The target is a DUF1858 domain-containing protein from the Terrabacteria group.

Target sequence: MAISSKSKLREVLEDERAVAIIDEYIPGFVSNPELGPVAGMKMRVLLKFPQVGLPKEQIDEIIARLDALDAE

Starting nanobody (VHH), numbered sequentially along the chain: EVQLVESGGGLVQPGGSLTLSCAASGSISSIKFAAWYRQAPGKKRELVAGIQSGRKTLYMDSVKGRFTISRDNAKNSVYLQMNSLRAEDTAVYYCAAATDLSKFFKMDYWGQGTLVTVSS

Co-folded model of the target and the binder:
């Protein structure tokens, strides 16, 4: 399946490329034990959580890089 | 310390409405993010809706347009208005709050839960 920022978190976590992108900005993200309750949310929605705490520019970068993964 | 108490659960027919309330002990102004989670029988707990300091909101896709989260700092309360209820919305609903945003998706306080049953 193609992966993008519209993919659910559980799908993003199964793609090594997507995990690597997110880990660059949010180290330890994939090992966070609190991801269970949010696994069904689209990644682009999840990135708007206040606990993410990233500047808008970095959020936009993550989204753009995720959306580029299967565009080629 | 914050204690959270949910109310407003009950039995309702499909298409019906309920309003859940979450009363906080202590100052709700210290709460940076409040949310409603739910856990259906045999399912994992999942986030339903969240609200930052009375402003920006977020929702899971299946409830967007049907549920509205809101917050009233003067009443120390968080609300979930649930409309157009479906059988799949049946669950125990939990109010949760975070006063510390340094841990991703970690909620510092949890209520005991209120049961919502949607059945004809």
């Amino acid at each position: 399946m193609a992966i993008s920022s519209k993919s659910k978190l559980r799908e993003v976590l199964e793609d090594e490329r997507a995990v690597a992108i997110i880990d660059e900005y949010i180290p330890g993200f994939v090992s966070n034990p609190e991801l269970g309750p949010v696994a069904g949310m689209k990644m682009r929605v999840l990135l708007k959580f206040p606990q993410v705490g990233l500047p808008k520019e970095q959020i936009d970068e993550i989204i753009a890089r995720l959306d580029a993964l299967d565009a080629e | 310390e914050v204690q959270l108490v949910e109310s407003g659960g009950g039995l309702v027919q499909p298409g019906g409405s309920l309003t859940l309330s979450c009363a906080a002990s202590g100052s709700i102004s210290s709460i940076k993010f409040a949310a409603w989670y739910r856990q259906a029988p045999g399912k994992k707990r999942e986030l339903v809706a969240g609200i930052q300091s009375g402003r920006k909101t977020l929702y899971m896709d299946s409830v967007k347009g049907r549920f509205t989260i809101s917050r009233d700092n003067a009443k120390n309360s968080v609300y979930l208005q649930m409309n157009s209820l479906r059988a799949e919305d049946t669950a125990v609903y939990y109010c949760a709050a975070a006063t510390d945003l340094s841990k991703f998706f970690k909620m510092d306080y949890w209520g005991q839960g209120t049961l919502v049953t949607v059945s004809s």

All structures and outcomes are computed, so statements about binding describe the predicted quality of the interface and rest on no experiment.

## Round 1: A98I

The substitution A98I, in the nanobody's CDR3, is predicted to weaken binding. It replaces a methyl group with a larger, branched hydrocarbon. Neither the starting design nor the variant can be placed reliably on the target, so there are no contacts to explain the difference. The starting design remains the parent sequence, the best so far and the basis for the next variant.

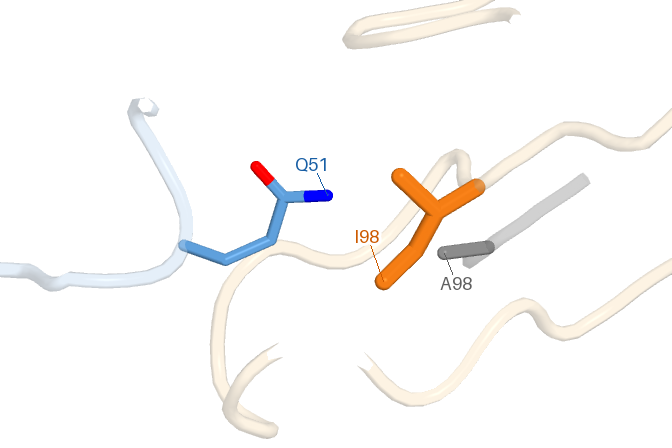
Close-up of A98I with target Q51, showing the old side chain in gray, the new one in orange and the target in blue. Throughout, dashed lines are the polar contacts of just the one model drawn; the text goes by what most predictions agree on, which may be fewer bonds.

## Round 2: L58Y

With L58Y in CDR2, the modelled interface improves. The leucine version has no dependable position on the target, whereas the variant adopts one in which Y58 rests against target F49 and P50. Aromatic rings pack well against both phenylalanine and proline, so tyrosine probably offers this patch a better-matched surface. L58Y is carried forward into the parent sequence.

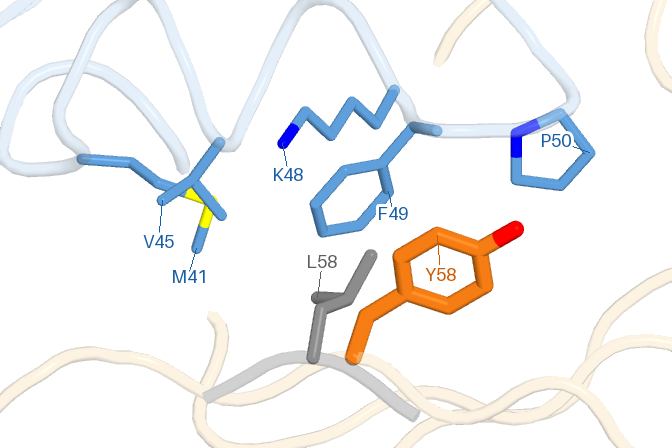
L58Y beside target M41, V45, K48, F49 and P50.

## Round 3: F33Y

F33Y, in CDR1, makes the modelled interaction much weaker. In the parent sequence, F33 lies against target F49, P50 and Q51; with tyrosine, the arrangement of the complex becomes uncertain. The side chains differ only by a hydroxyl group, which suggests that the tip of the ring has little room or no suitable hydrogen-bonding partner.

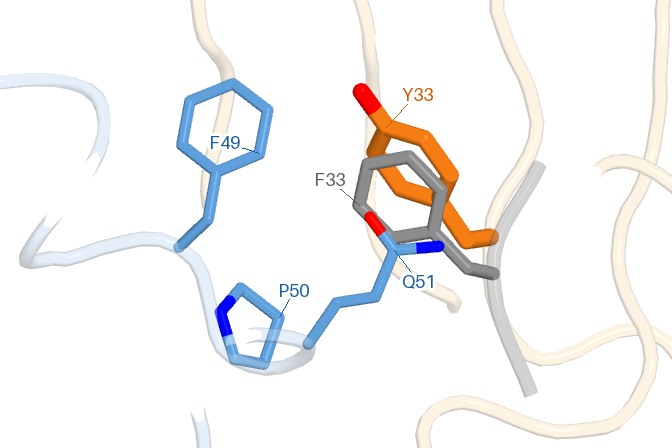
F33Y with target F49, P50 and Q51.

## Round 4: Y58K

The CDR2 substitution Y58K is predicted to be very harmful. The packing of Y58 against target F49 and P50 gives way to a model with no well-defined binding mode. Lysine is flexible and charged, and is probably a poor replacement for a flat ring on this nonpolar surface. The parent sequence keeps Y58.

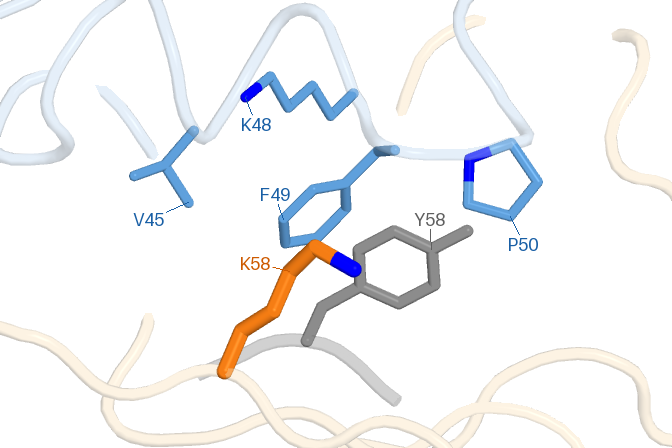
Y58K alongside target V45, K48, F49 and P50.

## Round 5: K106R

K106R, in CDR3, is predicted to be harmless, though it brings no gain. Lysine and arginine both lie against target E34. Each is long and positively charged, so similar behaviour beside a glutamate is reasonable, although this exchange cannot show whether the charge matters. K106 stays in the parent sequence.

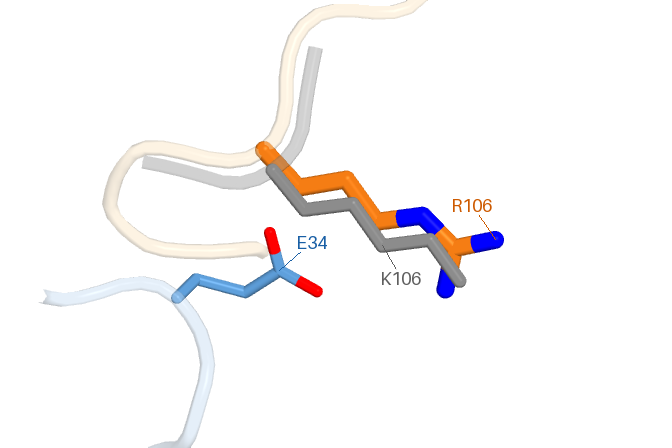
K106R next to target E34.

## Round 6: Y58V

The modelled interface deteriorates with Y58V in CDR2. Where tyrosine covers target F49 and P50, valine leaves the nanobody without a reliable placement, as leucine does in the starting design. Hydrophobic character alone therefore seems insufficient at this position, and the reach and flat face of the ring may be what count. The substitution is discarded.

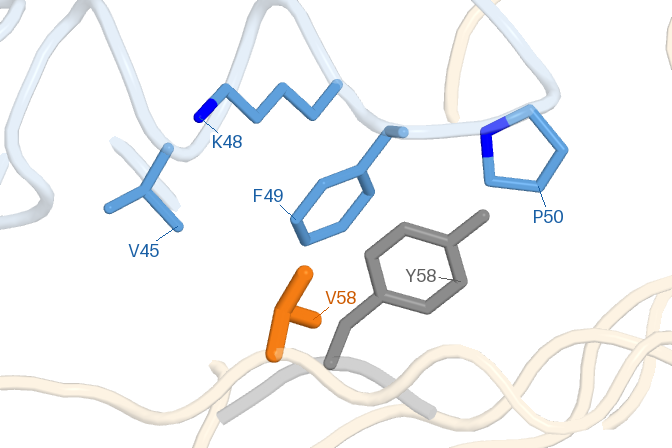
Y58V with target V45, K48, F49 and P50.

## Round 7: L101T

L101T, in CDR3, is predicted to weaken binding. Binder L101 touches target P50 and Q51, while the threonine variant yields no trustworthy model of the complex. Threonine is shorter and more polar, and may be unable to cover the proline ring as leucine does. The parent sequence is unchanged.

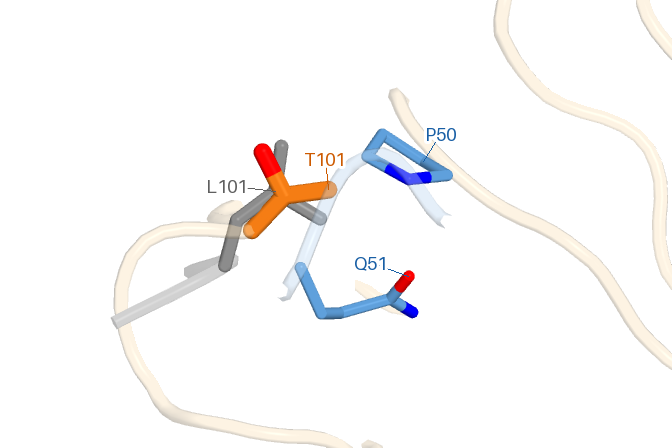
L101T near target P50 and Q51.

## Round 8: F105D

With F105D in CDR3, the modelled interface deteriorates sharply. Binder F105 sits among target L35, V38, L46, F49 and Q51, a largely hydrophobic pocket, and the aspartate variant cannot be positioned with confidence. A short carboxylate would leave much of this pocket empty and be costly to remove from water, which plausibly accounts for the result. F105 is retained.

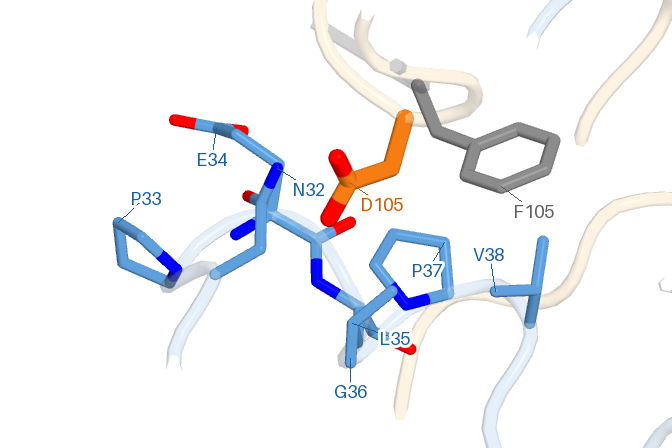
F105D laid onto the parent sequence's pose, with target residues N32 through V38.

## Round 9: Q52D

Q52D, in CDR2, is predicted to strengthen binding. Binder residue 52 touches target P50 both before and after the substitution, while elsewhere binder F105 gains a contact with target F29. The shorter side chain may let the nanobody settle a little differently, but the local contacts do not explain why aspartate is preferred. Q52D joins L58Y in the parent sequence.

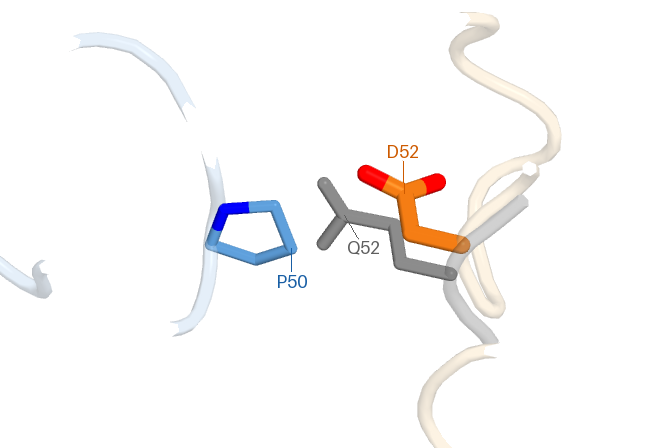
Q52D beside target P50.

## Round 10: F33S

The CDR1 substitution F33S is predicted to weaken binding greatly. It removes the ring that meets target F49, P50 and Q51, and no dependable binding mode remains. Small, polar serine presumably cannot supply that packing. Taken with F33Y, the result points to a need for a sizeable, wholly nonpolar side chain, and F33 stays.

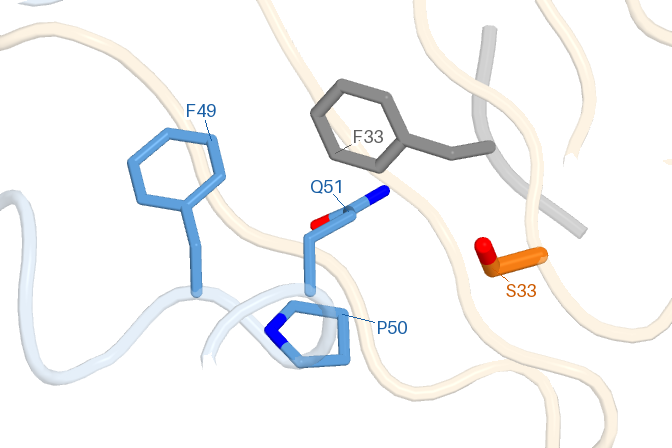
F33S alongside target F49, P50 and Q51.

## Round 11: L101W

With L101W in CDR3, the modelled interaction gets weaker. Tryptophan keeps leucine's contacts with target P50 and Q51, but its neighbours in the loop change partners: binder F104 gains target Q51 and V52, and binder F105 loses target F29. The bulky indole may thus disturb how the loop sits. Since threonine is also unfavorable, a medium-sized hydrophobic residue seems to fit best, and L101 is kept.

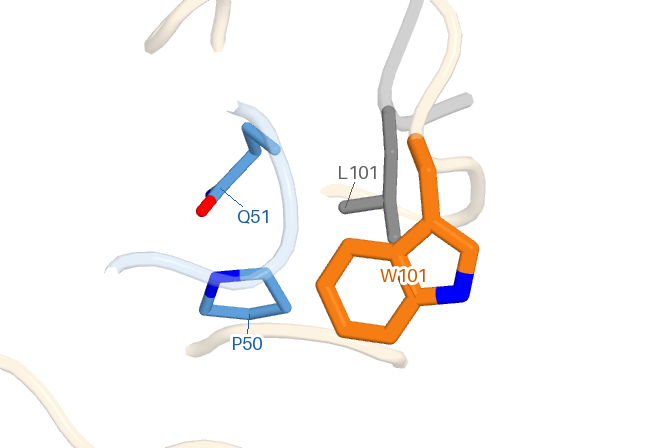
L101W with target P50 and Q51.

## Round 12: F104L

F104L, in CDR3, makes the modelled interaction much stronger. Phenylalanine lies against target I26, F29 and N32. Leucine keeps the contact with F29, leaves I26, reaches target Q51 and V52, and uses its backbone to hydrogen-bond to N32.

The effects extend across the interface. Binder Y58 now touches target V45 and hydrogen-bonds to the backbone of target K48. Binder F33 and F105 stop packing against target Q51, and the F105 backbone forms a hydrogen bond to it instead. A reasonable inference is that the smaller side chain lets CDR3 seat in a way that aligns these polar groups. The parent sequence now carries L58Y, Q52D and F104L.

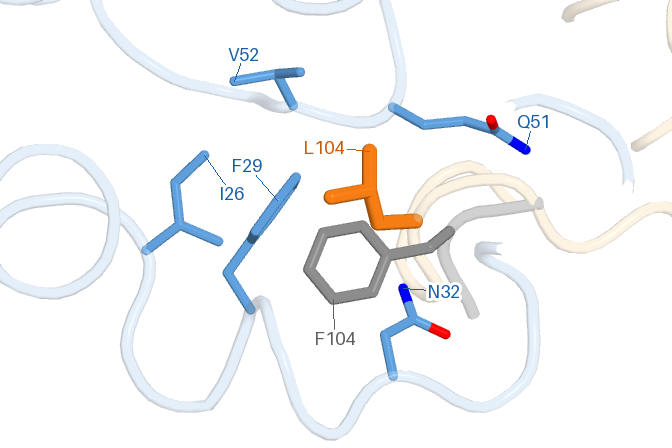
F104L among target I26, F29, N32, Q51 and V52.

## Round 13: F33Y

Applied to the updated parent sequence, F33Y is predicted to be very harmful. This time the complex remains defined, and tyrosine meets target F49 and P50 just as phenylalanine does, so the contacts do not account for the loss. A penalty for crowding or burying the hydroxyl would be consistent with both this result and round 3. CDR1 keeps its phenylalanine.

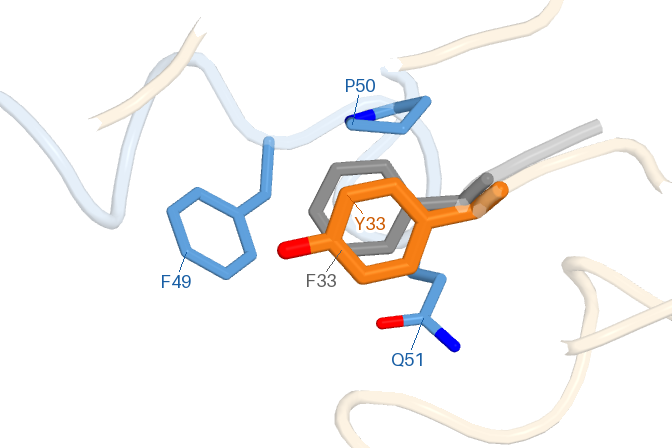
F33Y beside target F49, P50 and Q51.

## Round 14: L104R

The modelled interface deteriorates with L104R in CDR3. Arginine hydrogen-bonds to the backbone of target Q51, but gives up leucine's packing against target F29, Q51 and V52 and the backbone bond to target N32. Binder F33 and F105 regain their packing against Q51, while the F105 backbone loses its bond to that residue. Binder Y58 also parts from target V45, and binder K106 loses a salt bridge with target E34.

Much of the rearrangement seen in round 12 is thus reversed, suggesting that it depends on a compact, nonpolar side chain here. L104 is retained.

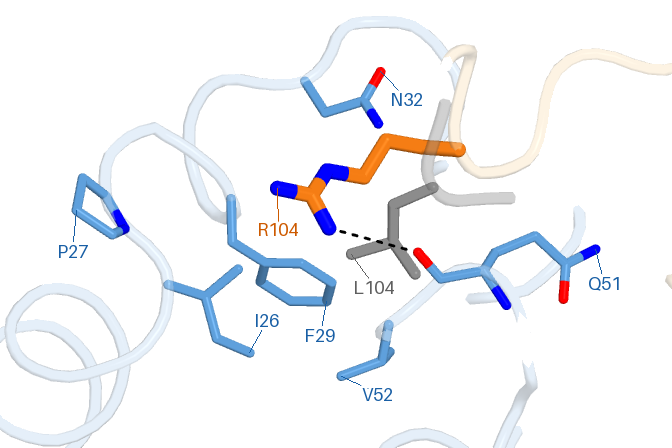
L104R with target I26, P27, F29, N32, Q51 and V52.

## Round 15: K106Y

K106Y, in CDR3, leaves the modelled interaction about as strong as before. Tyrosine cannot form lysine's salt bridge with target E34, yet it still lies against that residue and preserves the backbone hydrogen bond to target Q51. As lysine, arginine and tyrosine are all tolerated, the positive charge appears dispensable, perhaps because packing and the main chain contribute more. The parent sequence keeps K106.

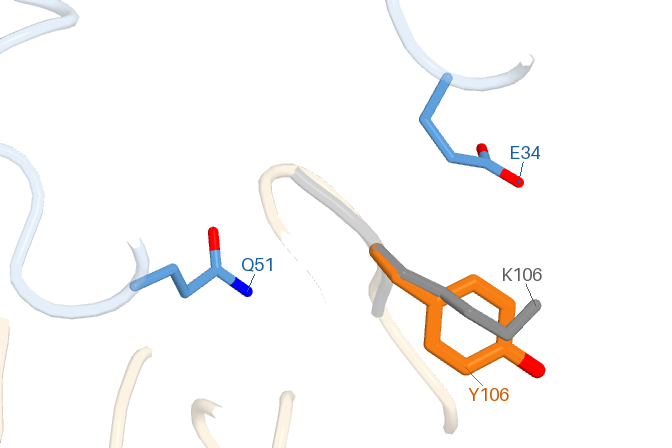
K106Y near target E34 and Q51.

## Round 16: F105K

The CDR3 substitution F105K is predicted to weaken binding severely. In the parent sequence, F105 is surrounded by target F29, L35, V38, L46 and F49, and its backbone bonds to target Q51. With lysine, the nanobody has no convincing placement. Charges of either sign have now fared badly, as expected for a hydrophobic pocket, and the substitution is dropped.

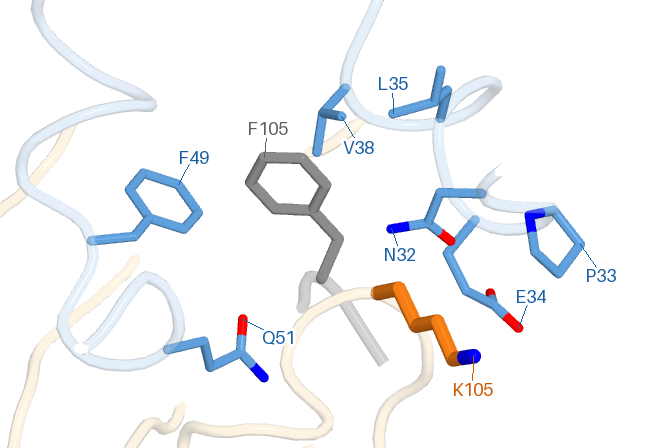
F105K superimposed on the parent sequence's pose, with target N32, P33, E34, L35, V38, F49 and Q51.

## Round 17: Y58D

With Y58D in CDR2, the modelled interaction gets much weaker. Tyrosine spans target V45, K48, F49 and P50 and hydrogen-bonds to the K48 backbone, whereas aspartate retains only the contact with V45. Leucine, valine, lysine and aspartate all fall short of tyrosine, probably because none offers a broad ring tipped with a hydrogen-bonding group. Y58 remains in place.

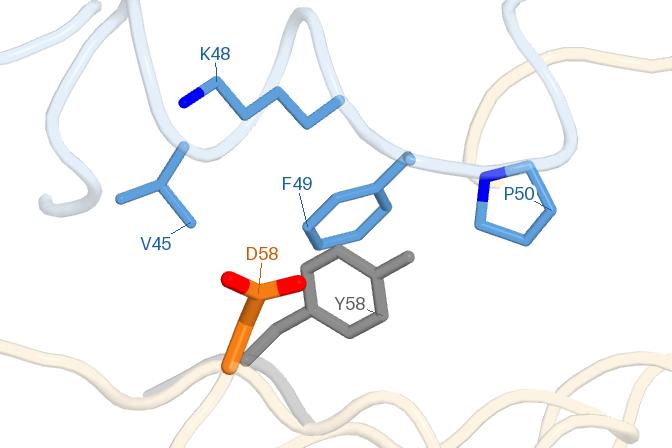
Y58D alongside target V45, K48, F49 and P50.

## Round 18: Y59F

Y59F, in CDR2, is predicted to be essentially neutral. Either ring only grazes target M41 and V45, so the hydroxyl probably contributes little to the interface. Binder F105 picks up a contact with target E34, without evident benefit. The parent sequence is unchanged.

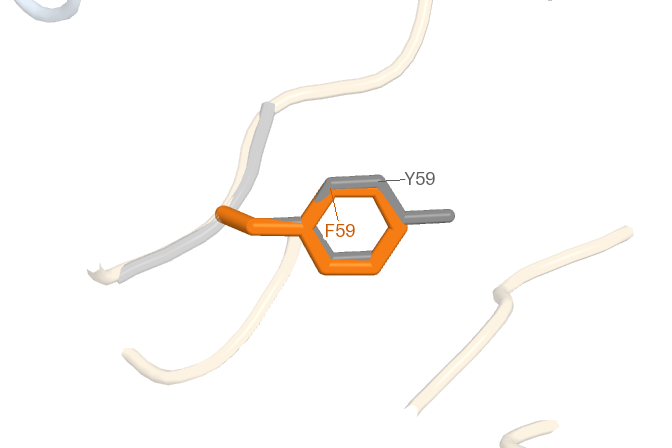
Y59F, with no target residue close enough to be drawn.

## Round 19: F105M

The modelled interface deteriorates greatly with F105M in CDR3. Methionine touches target E34 and F49, losing phenylalanine's contacts with target F29, L35, V38 and L46 and the backbone bond to target Q51. Next to it, binder L104 exchanges packing against target Q51 for target N32. Because methionine is itself nonpolar, the pocket seems to require the shape and rigidity of the ring as well as its hydrophobicity. F105 is kept.

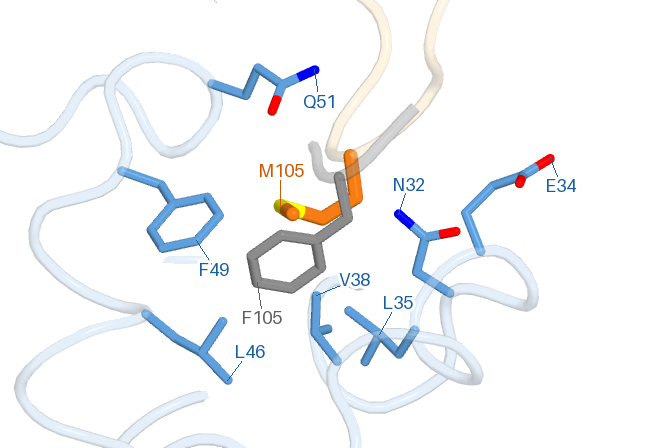
F105M with target N32, E34, L35, V38, L46, F49 and Q51.

## What the target favors in a binder

The best-ranked design in the series carries Q52D, L58Y and F104L. Its interface is modelled with confidence, and it is predicted to bind much more strongly than the starting design.

Final sequence: EVQLVESGGGLVQPGGSLTLSCAASGSISSIKFAAWYRQAPGKKRELVAGIDSGRKTYYMDSVKGRFTISRDNAKNSVYLQMNSLRAEDTAVYYCAAATDLSKLFKMDYWGQGTLVTVSS

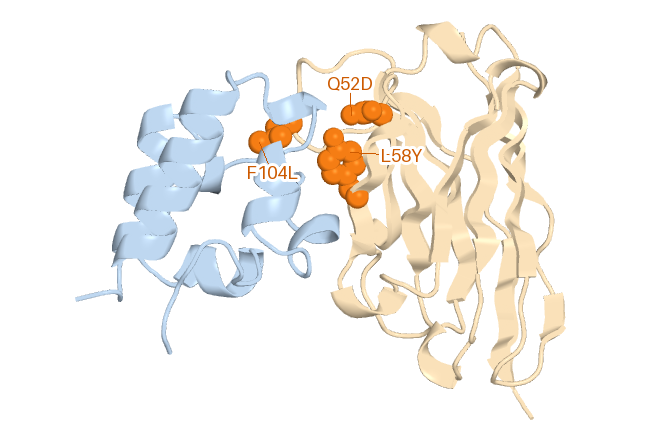
The whole final complex, with the target in pale blue, the binder in pale orange and the side chains that differ from the start as orange spheres.

The predictions favor closely fitted nonpolar side chains in CDR3. Phenylalanine at binder position 105 suits the pocket formed by target F29, L35, V38, L46 and F49. Leucine is preferred at 104, against target F29, Q51 and V52, and at 101, against target P50 and Q51. With these side chains, the loop's backbone hydrogen-bonds to target N32 and Q51.

Around target F49 and P50, the predictions favor phenylalanine at binder position 33 and tyrosine at 58, the latter also bonding to the backbone of target K48. Aspartate ranks above glutamine at binder position 52, for reasons that remain unclear. The framework adds contacts whose importance is untested: binder Y37 meets target P37, binder L47 makes a backbone hydrogen bond with P37 and lies against target V38, M41 and F49, and binder D61 forms a salt bridge with target K42.

Binder positions 59 and 106 tolerate the substitutions tried. Elsewhere, the predictions argue against charge at 58, 104 or 105, small polar residues at 33 or 101, a hydroxyl on the ring at 33, and non-aromatic replacements at 58 or 105. They also disfavor extra bulk at 101 and 104, where leucine outperforms the larger aromatic residues tested.